Substitutions in a minibinder against a Phytophthora oxidoreductase

The site posed a mixed chemical problem: a binder had to cover nonpolar side chains on helices, strands and loops while accommodating the charged residues and backbone groups among them. The target was an NADP-dependent oxidoreductase domain-containing protein from Phytophthora, possibly a single domain of it. All structures and binding outcomes were computed, and none was tested experimentally.

Target sequence: MQTEGILRDIGVSNFGELHLQRLAETWRVKPAVNQVELHPWLARADTVKYCEEQGIIMEAYSPLARAQKMHDRTLKLIASEVGATSAQVLIAWSLAKGFVALPKSVTESRIKENLEAAKLELTSEQMEKLNGLDTYFVTAWDPVKDHAV

Starting binder sequence: SVSDKEIEDLLNIVRRFAKENGLTATAEEIIRKGDRVIILLKFRSEKSSEEIYFTMLYSKKLDVAAGQSADGNALLVVRDGEVTLILREDLRRQ

The predicted pose of the binder on its target:
Amino acid sequence: MQTEGILRDIGVSNFGELHLQRLAETWRVKPAVNQVELHPWLARADTVKYCEEQGIIMEAYSPLARAQKMHDRTLKLIASEVGATSAQVLIAWSLAKGFVALPKSVTESRIKENLEAAKLELTSEQMEKLNGLDTYFVTAWDPVKDHAV
Amino acid sequence: SVSDKEIEDLLNIVRRFAKENGLTATAEEIIRKGDRVIILLKFRSEKSSEEIYFTMLYSKKLDVAAGQSADGNALLVVRDGEVTLILREDLRRQ
Repeated sequence: MQTEGILRDIGVSNFGELHLQRLAETWRVKPAVNQVELHPWLARADTVKYCEEQGIIMEAYSPLARAQKMHDRTLKLIASEVGATSAQVLIAWSLAKGFVALPKSVTESRIKENLEAAKLELTSEQMEKLNGLDTYFVTAWDPVKDHAV
Repeated sequence: SVSDKEIEDLLNIVRRFAKENGLTATAEEIIRKGDRVIILLKFRSEKSSEEIYFTMLYSKKLDVAAGQSADGNALLVVRDGEVTLILREDLRRQ
């Protein structure tokens, strides 16, 4: 298939470093985005604050914690309170924190379903309860966590 | 909050980028959340009619927009009137 330049560029495999300085080399100015694992159990408050002060948008990698915390009672209670799924609550939490945070989707219907979470409004009390879940839970081995920020 | 003009200015930057690359960009959904806006973008090839979705977040506070392709393999950044596309594999392997 003849592809557009964007589609061909998406297929090229050479990534830069995940470090903020490599992203800055791409834009020739301070990086605009910092991608790290983020969800209520790994909220990285100090990193988020630093990036906000520097004008850097956070992008949540694994915003659903790879489904490893779907049993959490606080999460399930809030999902019931707002009439949404636990996944939608997690997405809404990330978006409320100002993170780019939509899970991967291959179908238009799933993409639009994930966007329904963006319309969800969590109360300050619900956000405080979710913020209280932070236990530095990493979904994969991460022996060198702070070098990227 | 983000004004209609601020959103339209952002979309015009994206549309110009798309046109320069043989694409049509459409804002399929616009969701306002205070000083932020979430936009579902669809890029459609003018030649092949293939489509790809990006979800983009604009922060008025930071005056930057950042987006991710729906398959998770690309990042889109809009800053200072310029659009930059970054492949996720390139970020991890360099």

In the starting model, the 94-residue binder met the target mainly through its strands. Binder I31, I38, L40 and Y53 lay against target helices bearing L95, I111 and L115, while binder L62, V64 and A66 gathered around target I57. Each round altered the working design, meaning the best so far, and was compared with it. All substitutions were in the binder.

Round 1. D90E left predicted affinity essentially unchanged. In the binder's second helix, aspartate had made no steady contact with the target, whereas the longer glutamate reached target L7 in a shifted pose. Touching a leucine with a charged side chain apparently offered little, and D90 was kept.

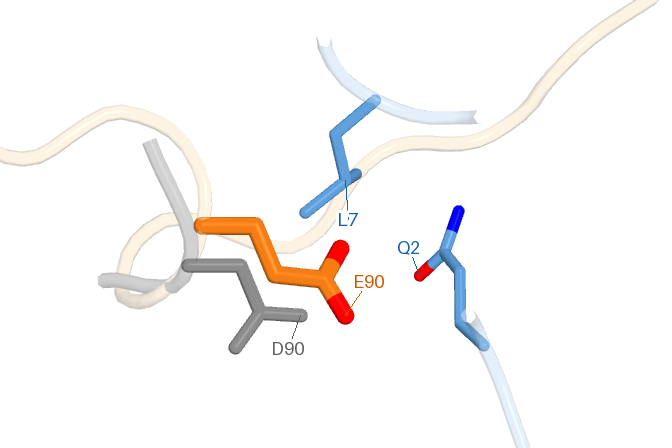
D90E near target Q2 and L7, with the old binder laid onto the new pose, the old side chain gray, the new one orange and target residues blue. Dashes in these pictures mark polar contacts in a single prediction; the text follows the consensus of the predictions, so the two can differ.

Round 2. L87A had a neutral predicted effect. Neither leucine nor alanine at this position in the sixth strand engaged the target consistently, so although the pose moved, the smaller side chain gave up no direct contact. The starting sequence remained the working design.

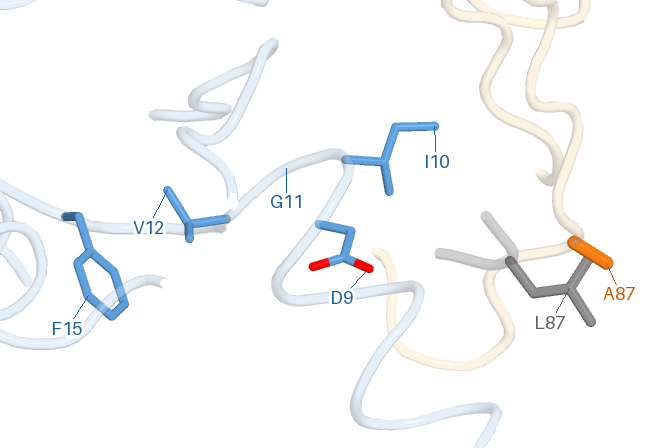
L87A, shown with target D9, I10, G11, V12 and F15.

Round 3. V64M and G72D were made together, and the modelled interface improved. In the fourth strand, valine had rested on target I57; the longer, flexible methionine covered target A32 as well. Loop residue G72 had only grazed target K104, and its replacement brought a negative charge near target E59, normally an unfavorable arrangement. The pose shifted, and binder Q68 gained packing against target V100 and a hydrogen bond to the backbone of target L102. Wider nonpolar coverage was a plausible source of the gain, but neither substitution was tested alone. Both entered the working design.

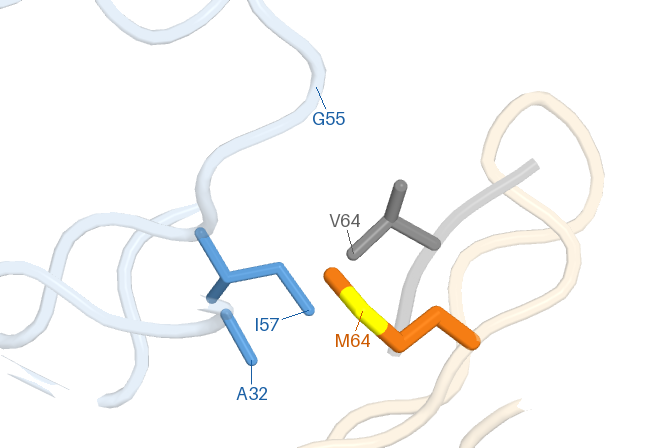
V64M, shown with target A32, G55 and I57.

Round 4. With I38V, predicted affinity held level. Isoleucine in the second strand had packed against target L95, while valine, one carbon smaller, only brushed target L95, L115 and A118. The position seemed to tolerate slightly looser nonpolar packing, but I38 was retained.

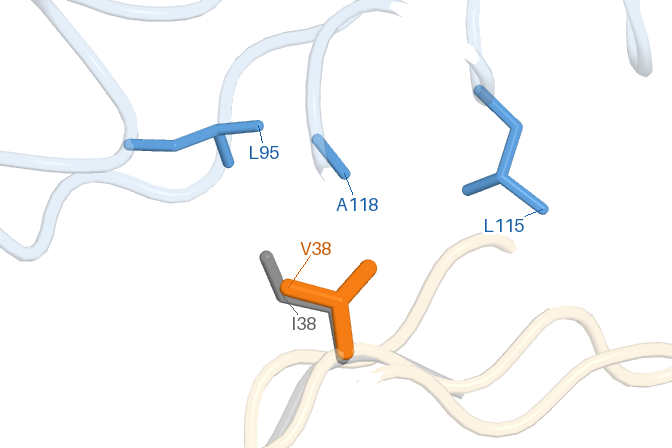
I38V, shown with target L95, L115 and A118.

Round 5. E46K made no appreciable difference to the modelled interface and was not adopted. This loop position had no stable target contact with either charge, which probably explained why the reversal mattered so little.

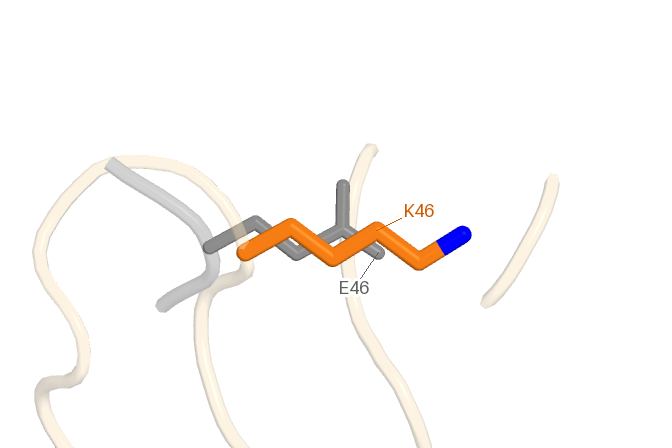
E46K, with no target residue close enough to be drawn.

Round 6. I38A was combined with D72L, and predicted affinity fell sharply. The complex could no longer be modelled with confidence, so no new contacts could be assigned. Alanine removed most of the side chain that had met target L95, and leucine replaced a charged loop residue near target E59 with a nonpolar one. Either or both could have been responsible, and the pair was discarded.

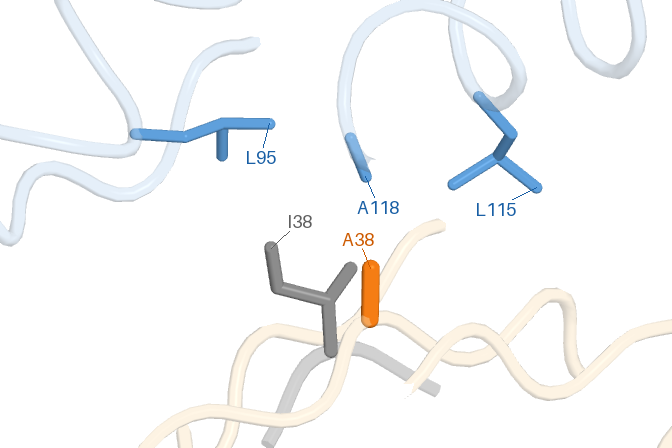
I38A, shown with target L95, L115 and A118.

Round 7. T55F was expected to enhance affinity and joined the working design. Threonine in the third strand had contacted only target L102. Phenylalanine kept that contact and extended to I111 and L115 on the neighboring target helix. A large aromatic ring probably suited this nonpolar patch better than a short, partly polar side chain because it could bury more of the surface.

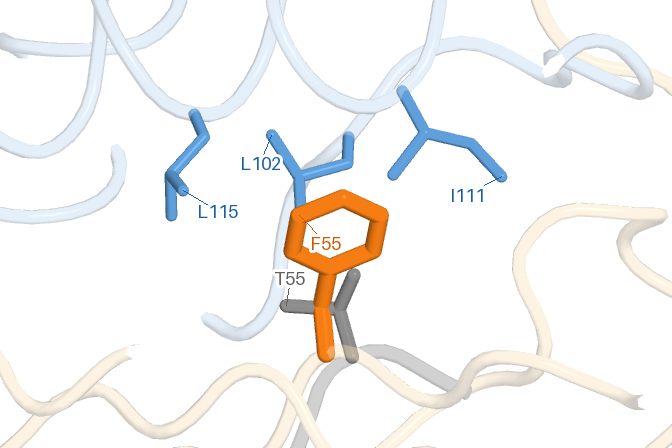
T55F, shown with target L102, I111 and L115.

Round 8. Q68V neither raised nor lowered predicted affinity appreciably. Glutamine in the fourth strand had packed on target V100 and hydrogen-bonded to the backbone of target L102. Valine lost that bond but lay against target E59, V100 and L102, and binder F55 additionally reached target N114. The added packing may have offset the lost bond. Q68 stayed.

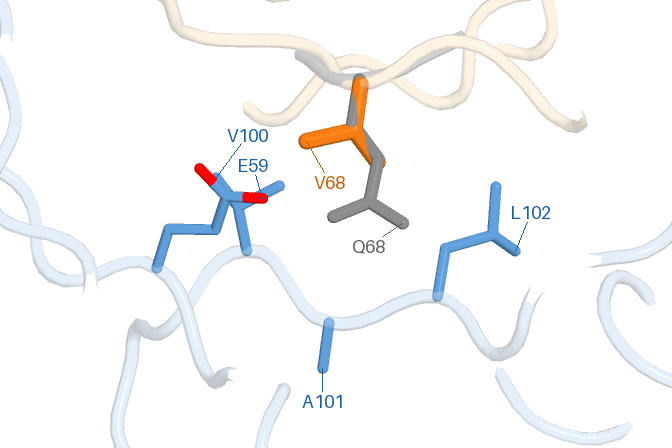
Q68V, shown with target E59, V100, A101 and L102.

Round 9. L87E gave about the same predicted affinity and was set aside. Like leucine and alanine before it, glutamate found no lasting partner on the target. Elsewhere, binder I31 lost contact with target L115 and binder F55 with target I111, at no evident cost. Position 87 thus appeared indifferent to both size and charge among the residues tried.

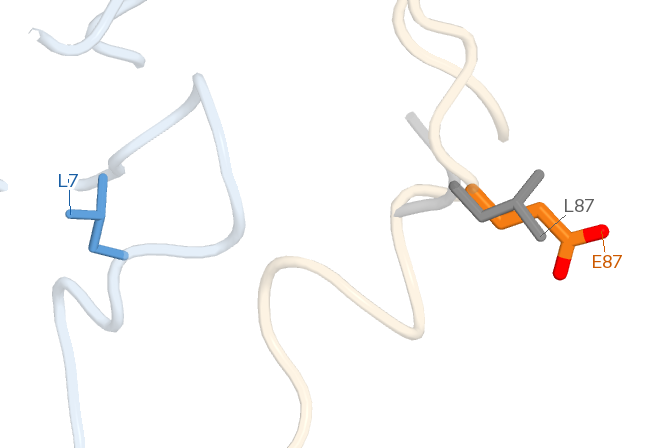
L87E, shown with target L7.

Round 10. For R36M, the predicted effect was negligible. Arginine in the second strand had hydrogen-bonded to the backbone of target A96 and packed on target G98; methionine preserved only the packing. Binder F55 gained contact with target N114, while the salt bridge from binder E29 to target K119 disappeared. Neither lost polar interaction seemed essential, though R36 was kept.

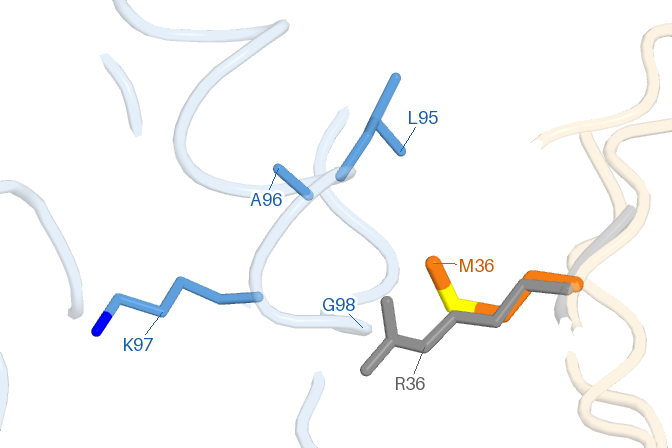
R36M, shown with target L95, A96, K97 and G98.

Round 11. After A65R, the modelled interface deteriorated severely. Alanine in the fourth strand had lightly touched target I57, and arginine made no steady contact in the altered pose. Binder K33 traded its hydrogen bond to the backbone of target A118 for one to that of K119, and packed on target K119 and E121. Binder I31 lost target A118, and binder E29 lost its salt bridge to target K119. The long, charged side chain may have disturbed how the binder's sheet sat on the target. A65 was retained.

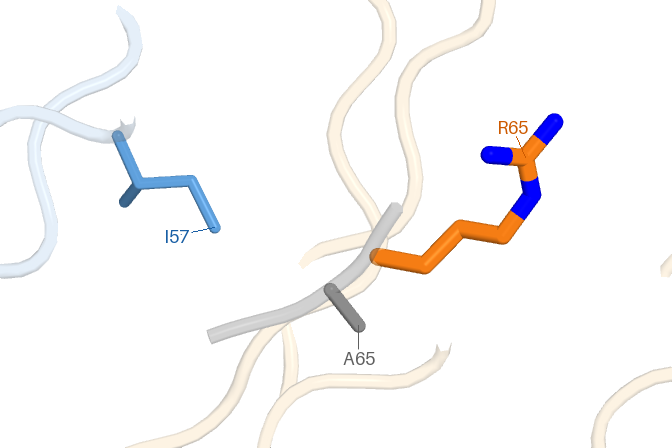
A65R, shown with target I57.

Round 12. I86G left the modelled interface about as good as before. Isoleucine in the sixth strand had packed on target I10, whereas glycine made only glancing contact with target L7 and I10. Binder L75 took up packing on target I10, possibly compensating for the missing side chain. The working design kept I86.

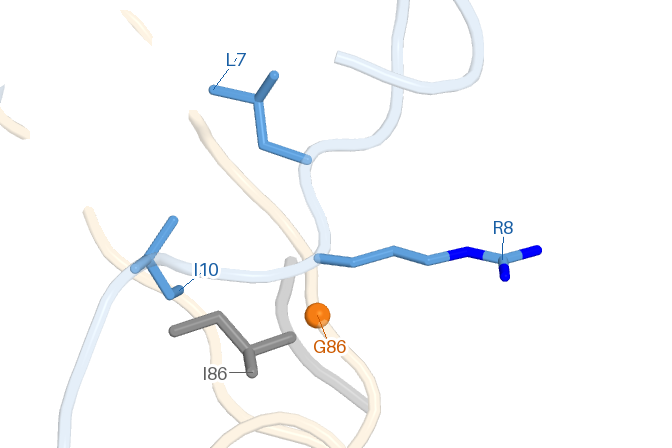
I86G, shown with target L7, R8 and I10.

Round 13. With R88E, predicted affinity rose. Arginine in the second helix had formed a salt bridge with target E59; glutamate instead hydrogen-bonded to target Q35, despite placing a like charge near E59. Binder Q68 exchanged its packing on target V100 for a hydrogen bond to target E59, and binder R79 and L91 gained contact with target I10 and S13, respectively. Charge pairing alone would have suggested a loss, so the benefit probably came from this wider rearrangement. E88 was carried forward.

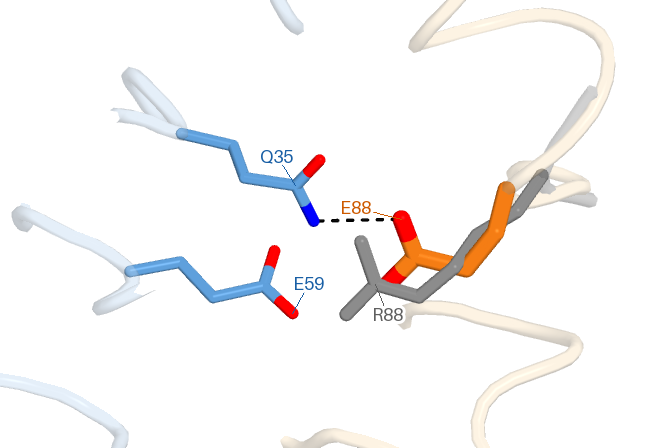
R88E, shown with target Q35 and E59.

Round 14. I86Y was expected to reduce affinity and was not kept. Tyrosine failed to maintain the packing of isoleucine on target I10. Also lost were the contacts of binder M64 with target I56 and binder R79 with target I10, and a hydrogen bond from binder R92 to target Q35. Since glycine had been tolerated here in an earlier working design, poor accommodation of the bulky ring was a likelier cause than the absence of isoleucine.

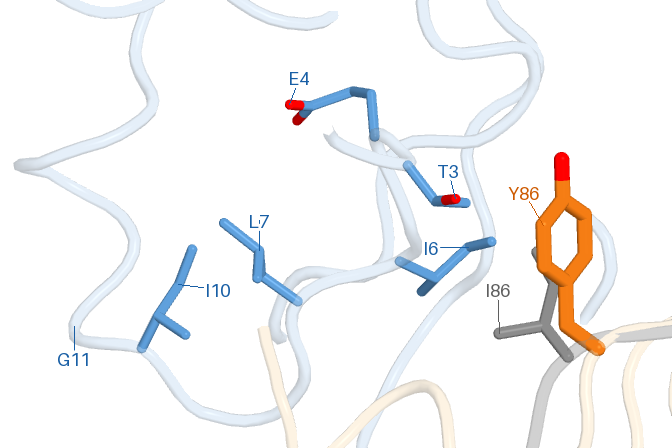
I86Y, shown with target T3, E4, I6, L7, I10 and G11.

Round 15. K33R and I38K together had a strongly negative predicted effect. In the first strand, arginine kept the salt bridge to target E121 and packed against it, but lacked lysine's hydrogen bonds to the backbone of target A118 and L120. K38 still lay on target L95 and A118, as isoleucine had, and bonded to the A118 backbone. Binder K61 gained a salt bridge to target E52, but binder I31 and F55 both lost target L115, and binder R79 lost target I10. The missing backbone bonds, a charge placed among nonpolar residues, or both may have caused the decline. Neither substitution was kept.

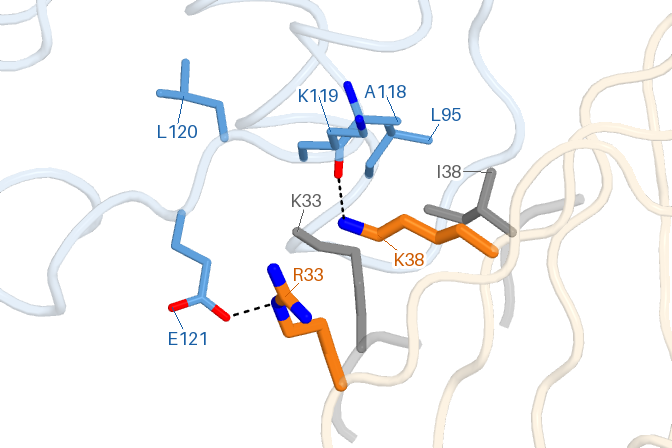
K33R and I38K, shown with target L95, A118, K119, L120 and E121.

Round 16. L40W and L85M jointly left predicted affinity near its previous level. In the second strand, tryptophan added target L102 to leucine's contacts with target I111 and L115. In the sixth, methionine lost leucine's faint contact with target L7. Binder R79 gained a hydrogen bond to the backbone of target D9, but binder I31 and F55 lost target L115, and binder Y53 lost target I111. The large ring may simply have taken over surface that its neighbors had covered. The working design was unchanged.

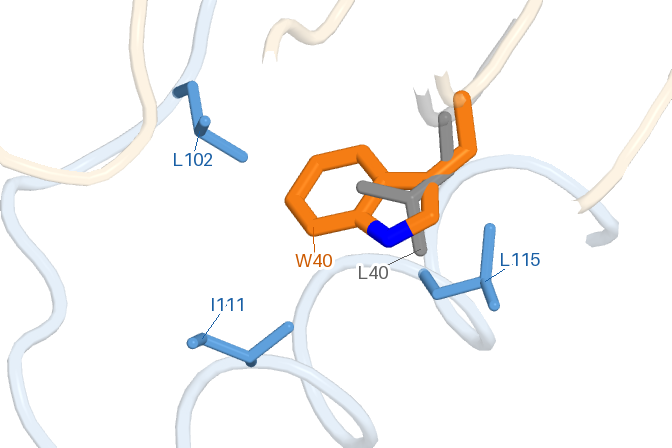
L40W, shown with target L102, I111 and L115.

Round 17. V77R caused a large fall in predicted affinity and was dropped. Valine in the fifth strand had rested on target A32. Arginine kept that contact and added packing and a salt bridge with target D9, but binder M64 lost target A32 and I56, and binder R79 lost target I10. The new ion pair apparently could not make up for the disrupted packing around it.

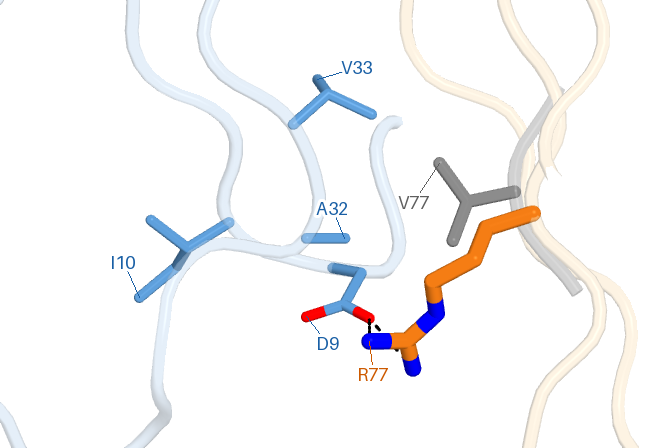
V77R, shown with target D9, I10, A32 and V33.

Round 18. The predicted effect of L62M was positive, and it was adopted. At this loop position, leucine had been touching only target G55, whereas methionine lay across target G55, I56 and I57. Binder R79 exchanged its packing on target I10 for a hydrogen bond to the backbone of target D9, while binder Q68 lost its bond to target E59 and binder L91 its contact with target S13. The reach of the unbranched side chain probably outweighed these losses.

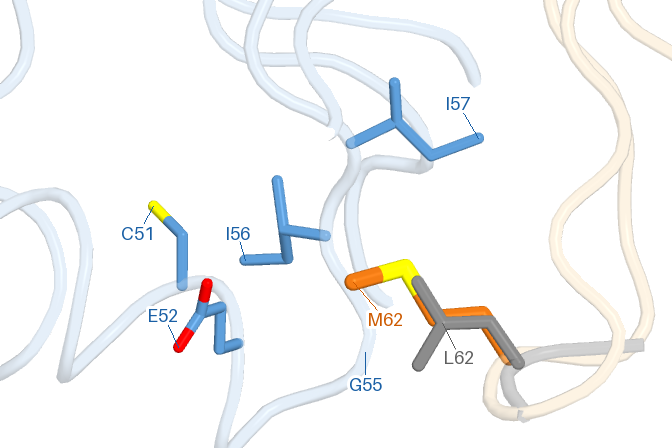
L62M, shown with target C51, E52, G55, I56 and I57.

The best design overall carried T55F, L62M, V64M, G72D and R88E. Its interface was modelled with confidence, and its predicted affinity was far above that of the starting design.

Final binder sequence: SVSDKEIEDLLNIVRRFAKENGLTATAEEIIRKGDRVIILLKFRSEKSSEEIYFFMLYSKKMDMAAGQSADDNALLVVRDGEVTLILEEDLRRQ

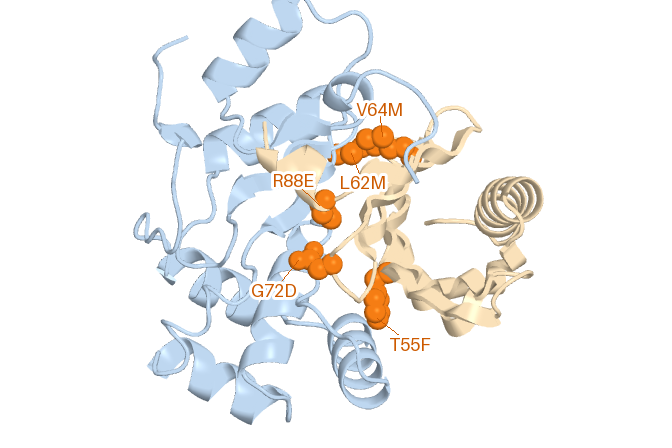
The final complex, with the target pale blue, the binder pale orange and the side chains that differ from the start as orange spheres.

For this target, the predictions favored nonpolar coverage of two patches. Target L95, L102, I111, L115 and A118 were covered by an aromatic ring at binder position 55 and aliphatic side chains at 31, 38 and 40. Target A32, G55, I56 and I57 were covered by flexible methionines at binder 62 and 64, the latter introduced only together with D72. The models also favored keeping binder positions 65 and 77 small and uncharged, and position 86 free of a bulky ring.

Among polar contacts, the best model had binder K33 bonded to the target backbone at A118 and L120 and paired with target E121. Glutamate facing target Q35 was preferred at binder 88 over arginine paired with target E59, so a salt bridge alone was a poor guide to predicted affinity. Binder positions 46, 87 and 90 made little difference. The predictions argued against arginine at 65 or 77, tyrosine at 86, and the combinations I38A with D72L and K33R with I38K.